Q: The target is the DUF6318 domain-containing protein from Aeromicrobium: MRPDDTARGTDSSFARRRGGLGVAAVLLAVSLAACSDGEGSDLPEASAESTPVQEQDWEWSATEVPPAPDSMEDSEQSAEEFAQYAMELIFYAYATGDAGPVLDIADESTCEGCASLQRFASAESKKLQIAGSEPTFTFTDLQVNDDVYYNFSVAMDIPEGQRVNSADPEDVQPLPAADGVPASLNLQWTGEEWLLLNFDLGE

The starting minibinder is: MFRKIFDKLYDKEFKTKEEFLEEFKRLVKEENPDAEISKKMIEAMREFLKTSPDGDFNPDPPFLFFWFIAAYSKLNQ

This is the structural model for those sequences.
């Protein structure tokens, strides 16, 4: 089925992998940077005297466009799956500068957040890579109006990480953690698919 | 508030961390007349900037997003 290929053709190969965020779970398990205190007290590095490069073993994040949900229907469960997908695309846009995927699911005439994000993103940002900082989203509330408008309240947790510059490997910036950042998503069921009407961060 | 400040920052070029911080302070105070909220955000950003290398300073959008969101999360008392 490729009539939707311009927006979904390449994405369809990833559609059944909406849980393809397993890398995020691995990153959470490798939060050894928080436990760096225990390392020096236990074992002398008797075998290796290499340059001490310790700390983060963070996995690369935002390396590919998040996969879309496998299917869509007019239900709260499907709305939340799409909300998760939308938040992942929003994060991807901020992390990489590529707002194209989120614009593909949005009504650009209503999505002030998308328009702001587009102006904020640039082609130059695409040379930057993020290690760590893989977000998790908690959907804390849902309001459904007129049977088609699904408005989510979201809490976003972003662990610490690093911004690396592929054009200059010595240009590494630490990225701080952020806990409990509120966000909101406004979705509409169109009768066949979900549409992102707007989002806000810090609300 | 988040986007209003970001929309005014990404078009600007800054040569130093001090120049950036002064503009950040101005924008935060403009959007938040509450002195305590503004103070918390400004202090959080100042602390984050201490870890940034000296030299030419022109924050890119991912840097601005992560640092501003982290500063914003400090308001969450």
């Amino acid at each position: 089925m490729r009539p939707d290929d311009t927006a979904r053709g390449t994405d369809s190969s990833f559609a059944r992998r909406r849980g393809g965020l397993g890398v995020a779970a691995v990153l959470l398990a490798v939060s050894l940077a928080a436990c760096s205190d225990g390392e020096g007290s236990d074992l002398p590095e008797a075998s290796a005297e290499s340059t001490p490069v310790q700390e983060q073993d963070w996995e690369w994040s935002a390396t590919e466009v998040p996969p879309a949900p496998d299917s869509m229907e007019d239900s709260e469960q499907s709305a939340e799956e799409f909300a998760q997908y939308a938040m992942e695309l929003i994060f991807y846009a901020y992390a990489t500068g590529d707002a194209g995927p989120v614009l593909d699911i949005a009504d650009e005439s209503t999505c002030e957040g998308c328009a702001s994000l587009q102006r904020f993103a640039s082609a130059e940002s695409k040379k930057l890579q993020i290690a760590g900082s893989e977000p998790t989203f908690t959907f804390t509330d849902l309001q459904v109006n007129d049977d088609v408008y699904y408005n989510f309240s979201v809490a976003m947790d972003i662990p610490e990480g690093q911004r690396v510059n592929s054009a200059d490997p010595e240009d590494v910036q630490p990225l701080p953690a952020a806990d409990g950042v509120p966000a909101s998503l406004n979705l509409q069921w169109t009768g066949e698919e979900w549409l992102l009407l707007n989002f806000d961060l810090g609300e | 508030m988040f986007r209003k400040i970001f929309d005014k920052l990404y078009d600007k070029e800054f040569k130093t961390k001090e120049e950036f911080l002064e503009e950040f302070k101005r924008l935060v105070k403009e959007e938040n007349p509450d002195a305590e909220i503004s103070k918390k955000m400004i202090e959080a950003m100042r602390e984050f900037l201490k870890t940034s290398p000296d030299g030419d300073f022109n924050p890119d959008p991912p840097f601005l997003f992560f640092w501003f969101i982290a500063a914003y999360s400090k308001l969450n008392q």

A: All structures and effects on binding here are computed predictions, not measurements.

Q: Quick sanity check on p.Phe65Leu, p.Phe66His and p.Ser73Asn in the binder's fourth helix: gain, loss, or wash?

A: A predicted loss against the parent, our best design so far. Originally, Phe65 contacts target Tyr94, Ile158 and Leu201, Phe66 nestles among target residues including Phe91 and Ile130, and Ser73 meets target Ala178. The variant cannot be placed reliably. Less hydrophobic bulk may hurt, but no mutation is isolated.

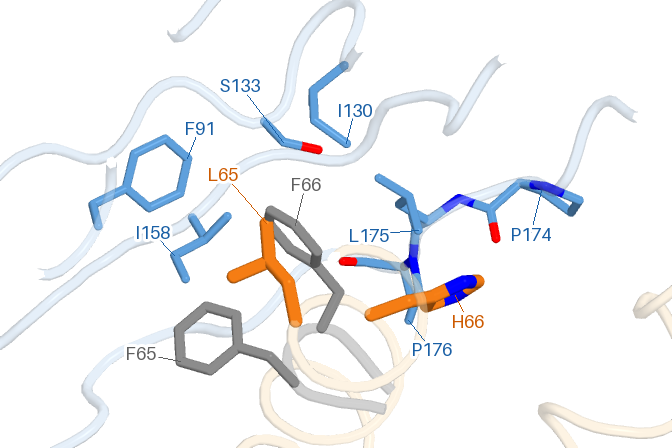
Mutations p.Phe66His and p.Phe65Leu on the parent's pose near target Phe91 and Ile158, with old side chains gray, new ones orange and target residues blue. The close-ups each come from a single predicted structure, whose polar contacts are dashed; the text follows the consensus of the predictions, so the two can differ.

Q: What does p.Tyr10Trp, in the first helix, do to affinity?

A: Nothing meaningful; predicted affinity holds steady. Tyrosine lies against target Arg119 and Phe120, whereas tryptophan keeps only Arg119 as the binder shifts. The parent stays.

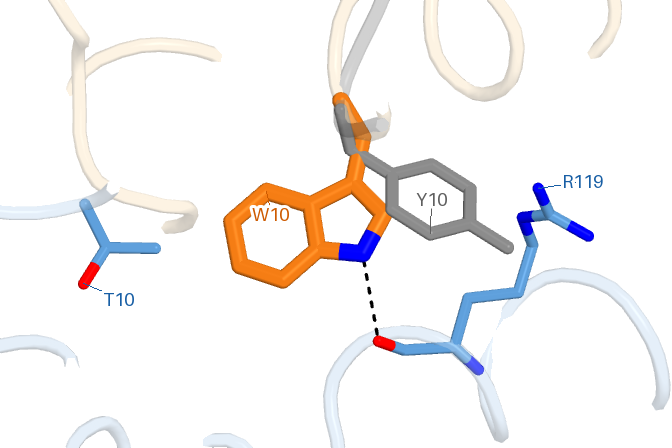
Mutation p.Tyr10Trp near target Thr10 and Arg119, with the old binder overlaid on the new pose.

Q: Could p.Phe66Tyr and p.Ala70Lys, both in the fourth helix, weaken the interaction?

A: Unlikely; it is predicted to stay similar. Tyr66 keeps target Phe91 and Ile158 and hydrogen-bonds to the backbone of target Ser133, but leaves Ile130 and Leu175. Where alanine rested on target Pro176, Lys70 hydrogen-bonds to that residue's backbone and to Ser133. New polar bonds may offset lost packing. Neither is kept.

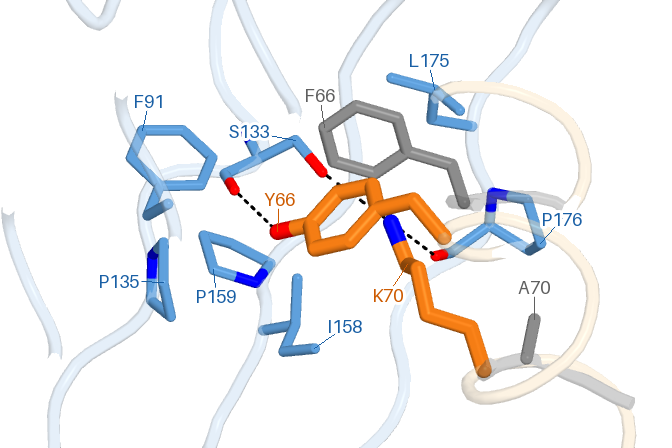
Mutations p.Phe66Tyr and p.Ala70Lys near target Phe91, Ser133 and Pro176.

Q: What happens to binding with p.Asp7Asn, p.Pro53Asn and p.Ile69Asp?

A: Predicted binding weakens, and no dependable pose emerges. In the parent, first-helix Asp7 forms a salt bridge with target Arg119, loop residue Pro53 grazes target Gln173, and fourth-helix Ile69 contacts target Val181. Removing a paired charge and putting another against a hydrophobic surface could each be costly.

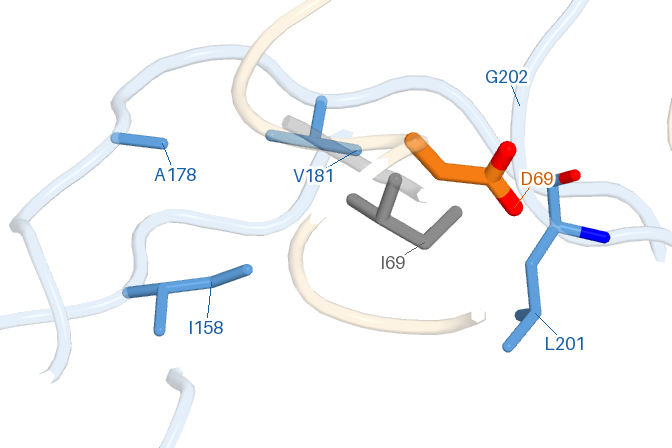
Mutation p.Ile69Asp near target Val181 and Leu201.

Q: Does p.Ile69Phe alone bind more strongly than the parent?

A: No; predicted binding matches it. The binder shifts, and position 69 trades target Val181 for Leu201 and Gly202. A larger hydrophobic group seems tolerated, but is not adopted.

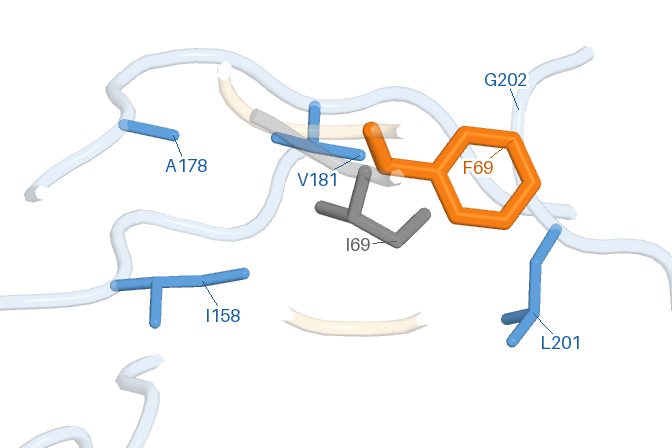
Mutation p.Ile69Phe near target Val181, Leu201 and Gly202.

Q: Gain, loss, or wash for p.Arg3His, p.Phe65Met and p.Ile69Met?

A: A predicted loss. First-helix Arg3 pairs with target Asp200, while histidine finds no lasting partner. Met65 only brushes target Tyr94, where phenylalanine packed well, and Met69 moves to target Leu201 and Gly202. Since Phe69 made that move harmlessly, the other mutations are likelier suspects.

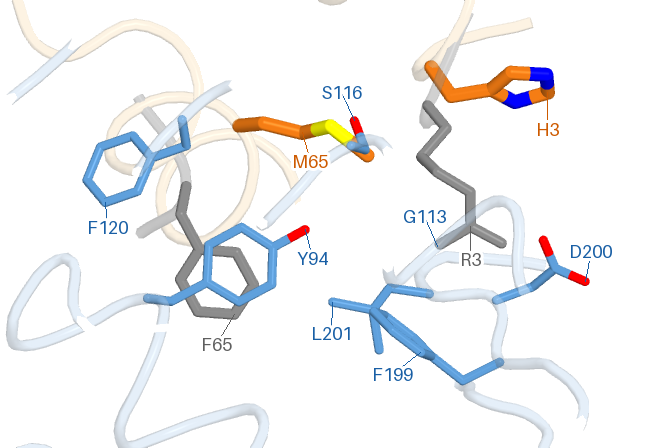
Mutations p.Arg3His and p.Phe65Met near target Asp200, Tyr94 and Leu201.

Q: How do p.Arg3Leu, p.Pro62Asn and p.Phe66Trp affect affinity?

A: Predicted affinity holds steady, so the parent stays. Leu3 exchanges the salt bridge for packing on target Phe120 and Phe199. Loop position 62 leaves target Leu128 and makes only glancing contacts. Trp66 retains target Phe91 and Ile158 and adds Tyr94. Arg3's charge thus appears dispensable in this combination.

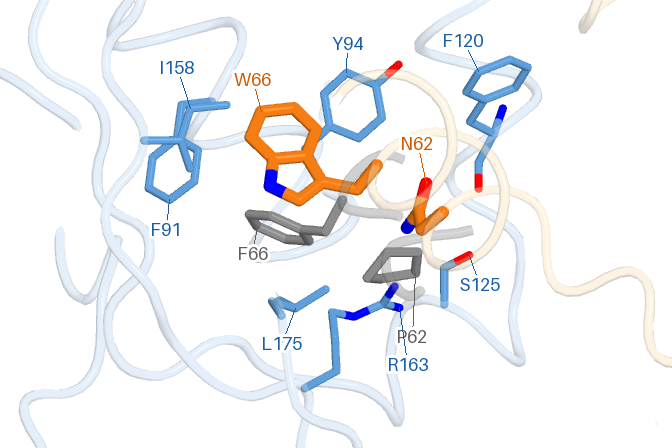
Mutations p.Phe66Trp and p.Pro62Asn near target Phe91, Tyr94 and Phe120.

Q: Could p.Pro62Lys, just before the fourth helix, weaken the interaction?

A: Unlikely; it is predicted to strengthen it greatly, and this becomes the parent. Proline contacted target Leu128; lysine lies against target Phe120. The binder resettles, bringing its Phe48 onto target Gln173 and its Thr51 onto target Pro174. Lysine's long, flexible chain may favor this arrangement. Losing proline alone seems an incomplete explanation, since the Asn62 combination gained nothing.

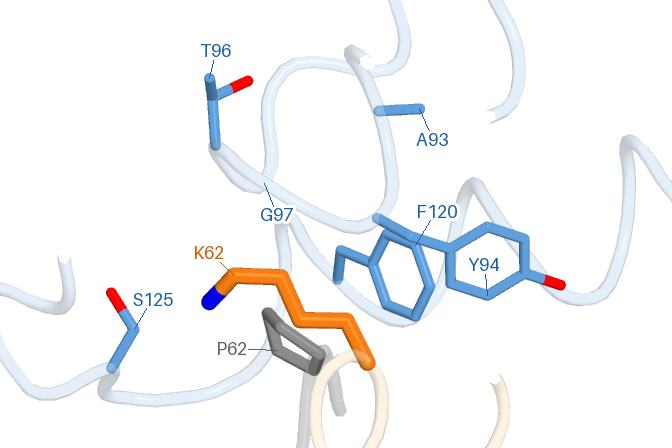
Mutation p.Pro62Lys near target Tyr94 and Phe120, with the old binder overlaid on the new pose.

Q: What happens if we go with p.Tyr10Ile?

A: Predicted binding is roughly unchanged. Tyr10 now contacts only target Arg119, while isoleucine also reaches Phe120 and Ala123. Binder Arg3, however, loses a hydrogen bond to the backbone of target Phe199, perhaps cancelling any benefit. Tyrosine stays.

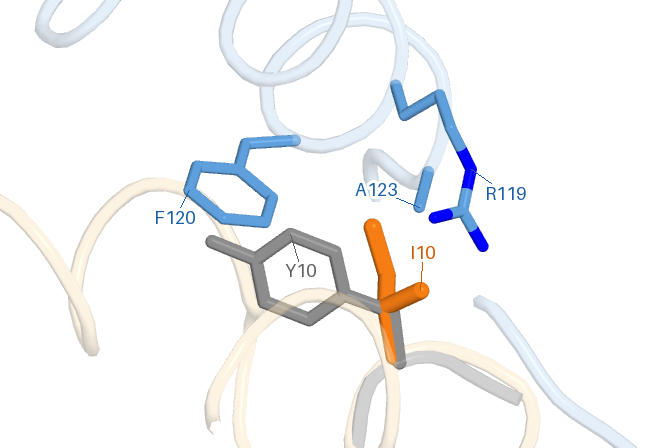
Mutation p.Tyr10Ile near target Arg119, Phe120 and Ala123, with the old binder overlaid on the new pose.

Q: Do p.Phe2Tyr, p.Pro59Asn and p.Ile69Leu bring stronger binding?

A: Yes, predicted binding improves, and all three carry forward. First-helix Tyr2 still contacts target Gly202 and Glu203, though a backbone hydrogen bond disappears. Asn59 skims target Arg163 from a loop position that had no steady partner. Leu69, like isoleucine in this parent, sits on target Leu201 and Gly202. These small differences do not explain the gain.

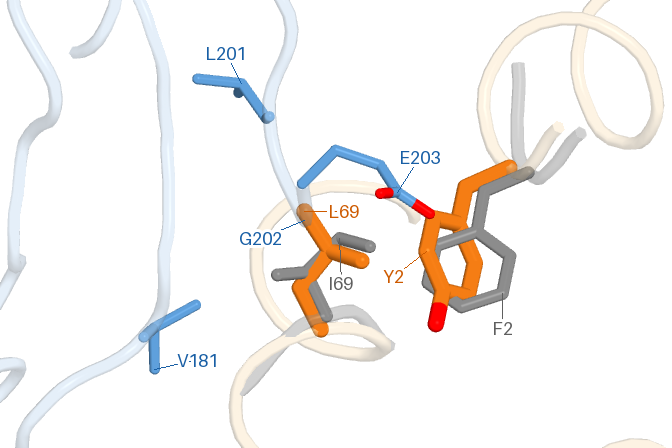
Mutations p.Ile69Leu and p.Phe2Tyr near target Leu201, Gly202 and Glu203.

Q: Quick check on p.Lys74Val, late in the fourth helix: gain, loss, or wash?

A: A large predicted loss. Lysine only brushes target Pro176, Ala177 and Ala178. Valine packs against Ala178, but the binder shifts, breaking Asp7's salt bridge to target Arg119 and Trp67's hydrogen bond to target Ser133. Beta-branched valine suits helices poorly, which may contribute.

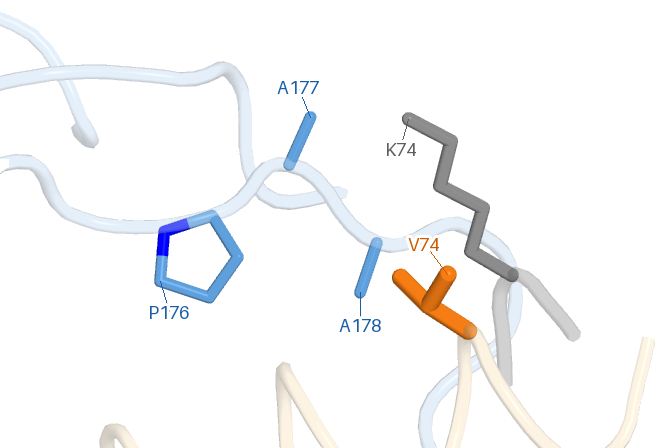
Mutation p.Lys74Val near target Pro176, Ala177 and Ala178.

Q: What do p.Phe48Leu and p.Phe66Tyr do to affinity?

A: They raise predicted affinity, giving a new parent. In the third helix, Leu48 keeps target Pro176 and replaces packing on target Gln173 with a backbone hydrogen bond. Tyr66 retains target Phe91, Tyr94, Met156 and Ile158, swapping Pro135 for Leu201. Binder Trp67 also gains target Pro176. The fit may be snugger, but neither mutation can take sole credit.

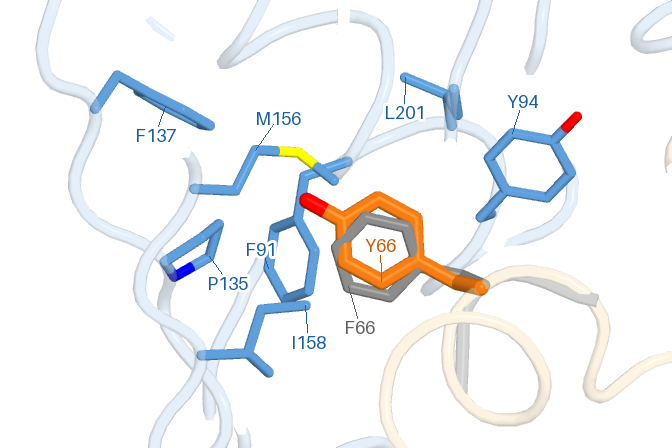
Mutation p.Phe66Tyr near target Phe91, Tyr94, Met156 and Leu201.

Q: Could p.Trp67Leu, p.Tyr72Met and p.Asn76His, all in the fourth helix, weaken the interaction?

A: Yes, they are predicted to, and the binder docks differently. Trp67 spans target Phe91, Ile130, Leu175 and Pro176 and hydrogen-bonds to Ser133; leucine just grazes Pro176. Positions 72 and 76, previously without steady partners, reach target Gly202 and Pro182, respectively. That probably cannot repay the missing indole.

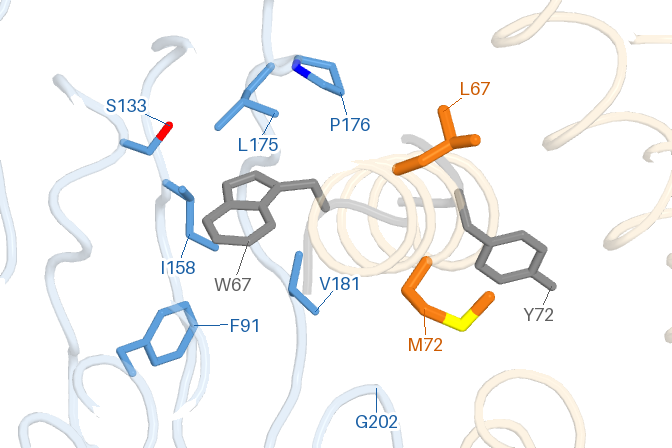
Mutations p.Trp67Leu and p.Tyr72Met near target Phe91, Ser133, Pro176 and Gly202.

Q: What happens with p.Leu48His?

A: Predicted binding gets much weaker, with a different pose. The backbone hydrogen bond to target Gln173 survives, but packing on target Pro176 goes. Phenylalanine and leucine both supplied it, suggesting histidine is too polar here.

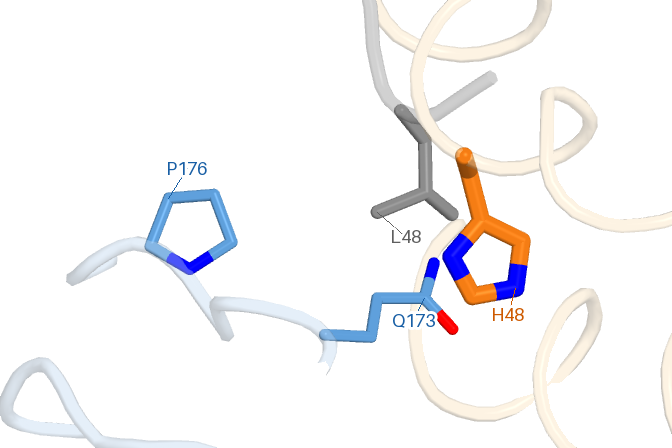
Mutation p.Leu48His near target Gln173 and Pro176.

Q: Does p.Phe6Leu, in the first helix, beat the parent?

A: No, predicted binding weakens. Neither side chain steadily touches the target here, so direct contacts cannot explain it. The binder shifts, Leu48 loses its bond to target Gln173, and Thr51 leaves target Pro174. Phe6 may support the binder's own packing.

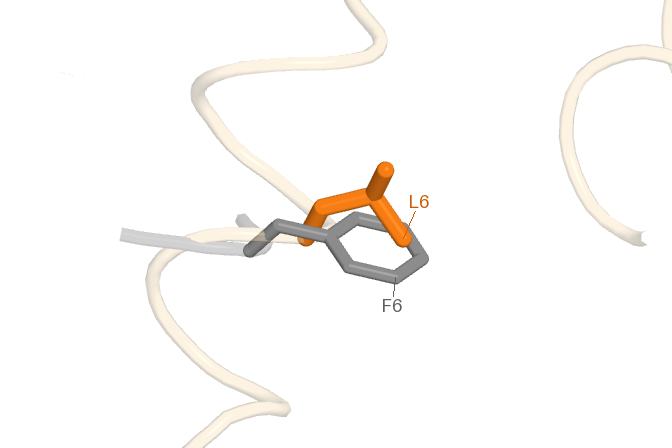
Mutation p.Phe6Leu, with no target residue close enough to draw.

Q: Gain, loss, or wash for p.Phe63Leu, p.Leu64Met and p.Leu69Gly?

A: A predicted loss. Loop position 63 keeps target Phe120, Ala123 and Glu124, and fourth-helix Met64 adds target Gln173 and Leu175 to Arg163. Gly69, however, abandons target Leu201 and Gly202, and binder Trp67 loses packing on target Phe91. Glycine may leave a gap and loosen the helix, though it is not tested alone.

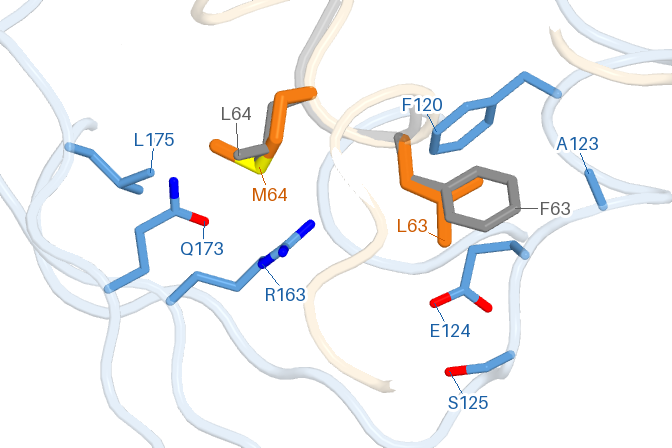
Mutations p.Phe63Leu and p.Leu64Met near target Phe120, Arg163 and Leu175.

Q: What does p.Tyr10Ile do to affinity in this parent?

A: It sharply lowers predicted affinity. Tyr10 now covers target Arg119 and Phe120; isoleucine holds Phe120 and Ala123 but loses Arg119. The binder shifts, and its third helix loses links to target Gln173 and Pro174. When this mutation was neutral, it kept Arg119, so its cost seems to depend on the surrounding design.

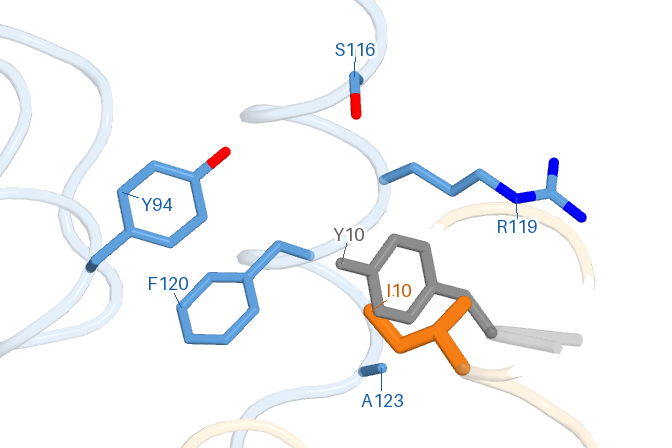
Mutation p.Tyr10Ile near target Arg119, Phe120 and Ala123.

Q: Which design is best overall?

A: The one carrying p.Phe2Tyr, p.Phe48Leu, p.Pro59Asn, p.Pro62Lys, p.Phe66Tyr and p.Ile69Leu. It has a confidently modelled interface and is predicted to bind far better than the start: MYRKIFDKLYDKEFKTKEEFLEEFKRLVKEENPDAEISKKMIEAMRELLKTSPDGDFNNDPKFLFYWFLAAYSKLNQ

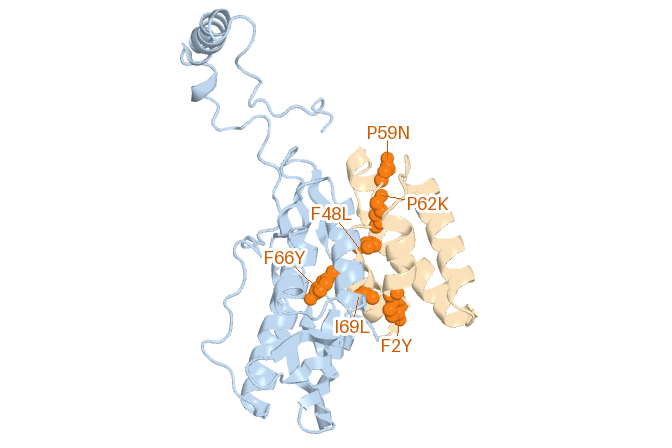
The final complex, with the target pale blue, the binder pale orange and side chains that differ from the start as orange spheres.

Q: What does this target want from a binder?

A: The predictions favor aromatics at binder positions 65 to 67, covering the target's hydrophobic patch around Phe91, Tyr94, Ile158 and Leu201, with Trp67 also bonding to target Ser133. They favor hydrophobic side chains at 69, against target Leu201, and at 48, against target Pro176. Lysine at 62 gives the clearest single gain.

On the first helix, they support Tyr10 and Asp7 beside target Arg119. Arg3 pairs with target Glu112 and Asp200, though an earlier combination tolerated leucine.

They disfavor histidine at 48 and, less certainly because these came in groups, smaller side chains at 65 to 67 and aspartate or glycine at 69. Phe6 and Lys74 are also worth keeping: despite little direct contact, replacing either shifts the pose and weakens predicted binding.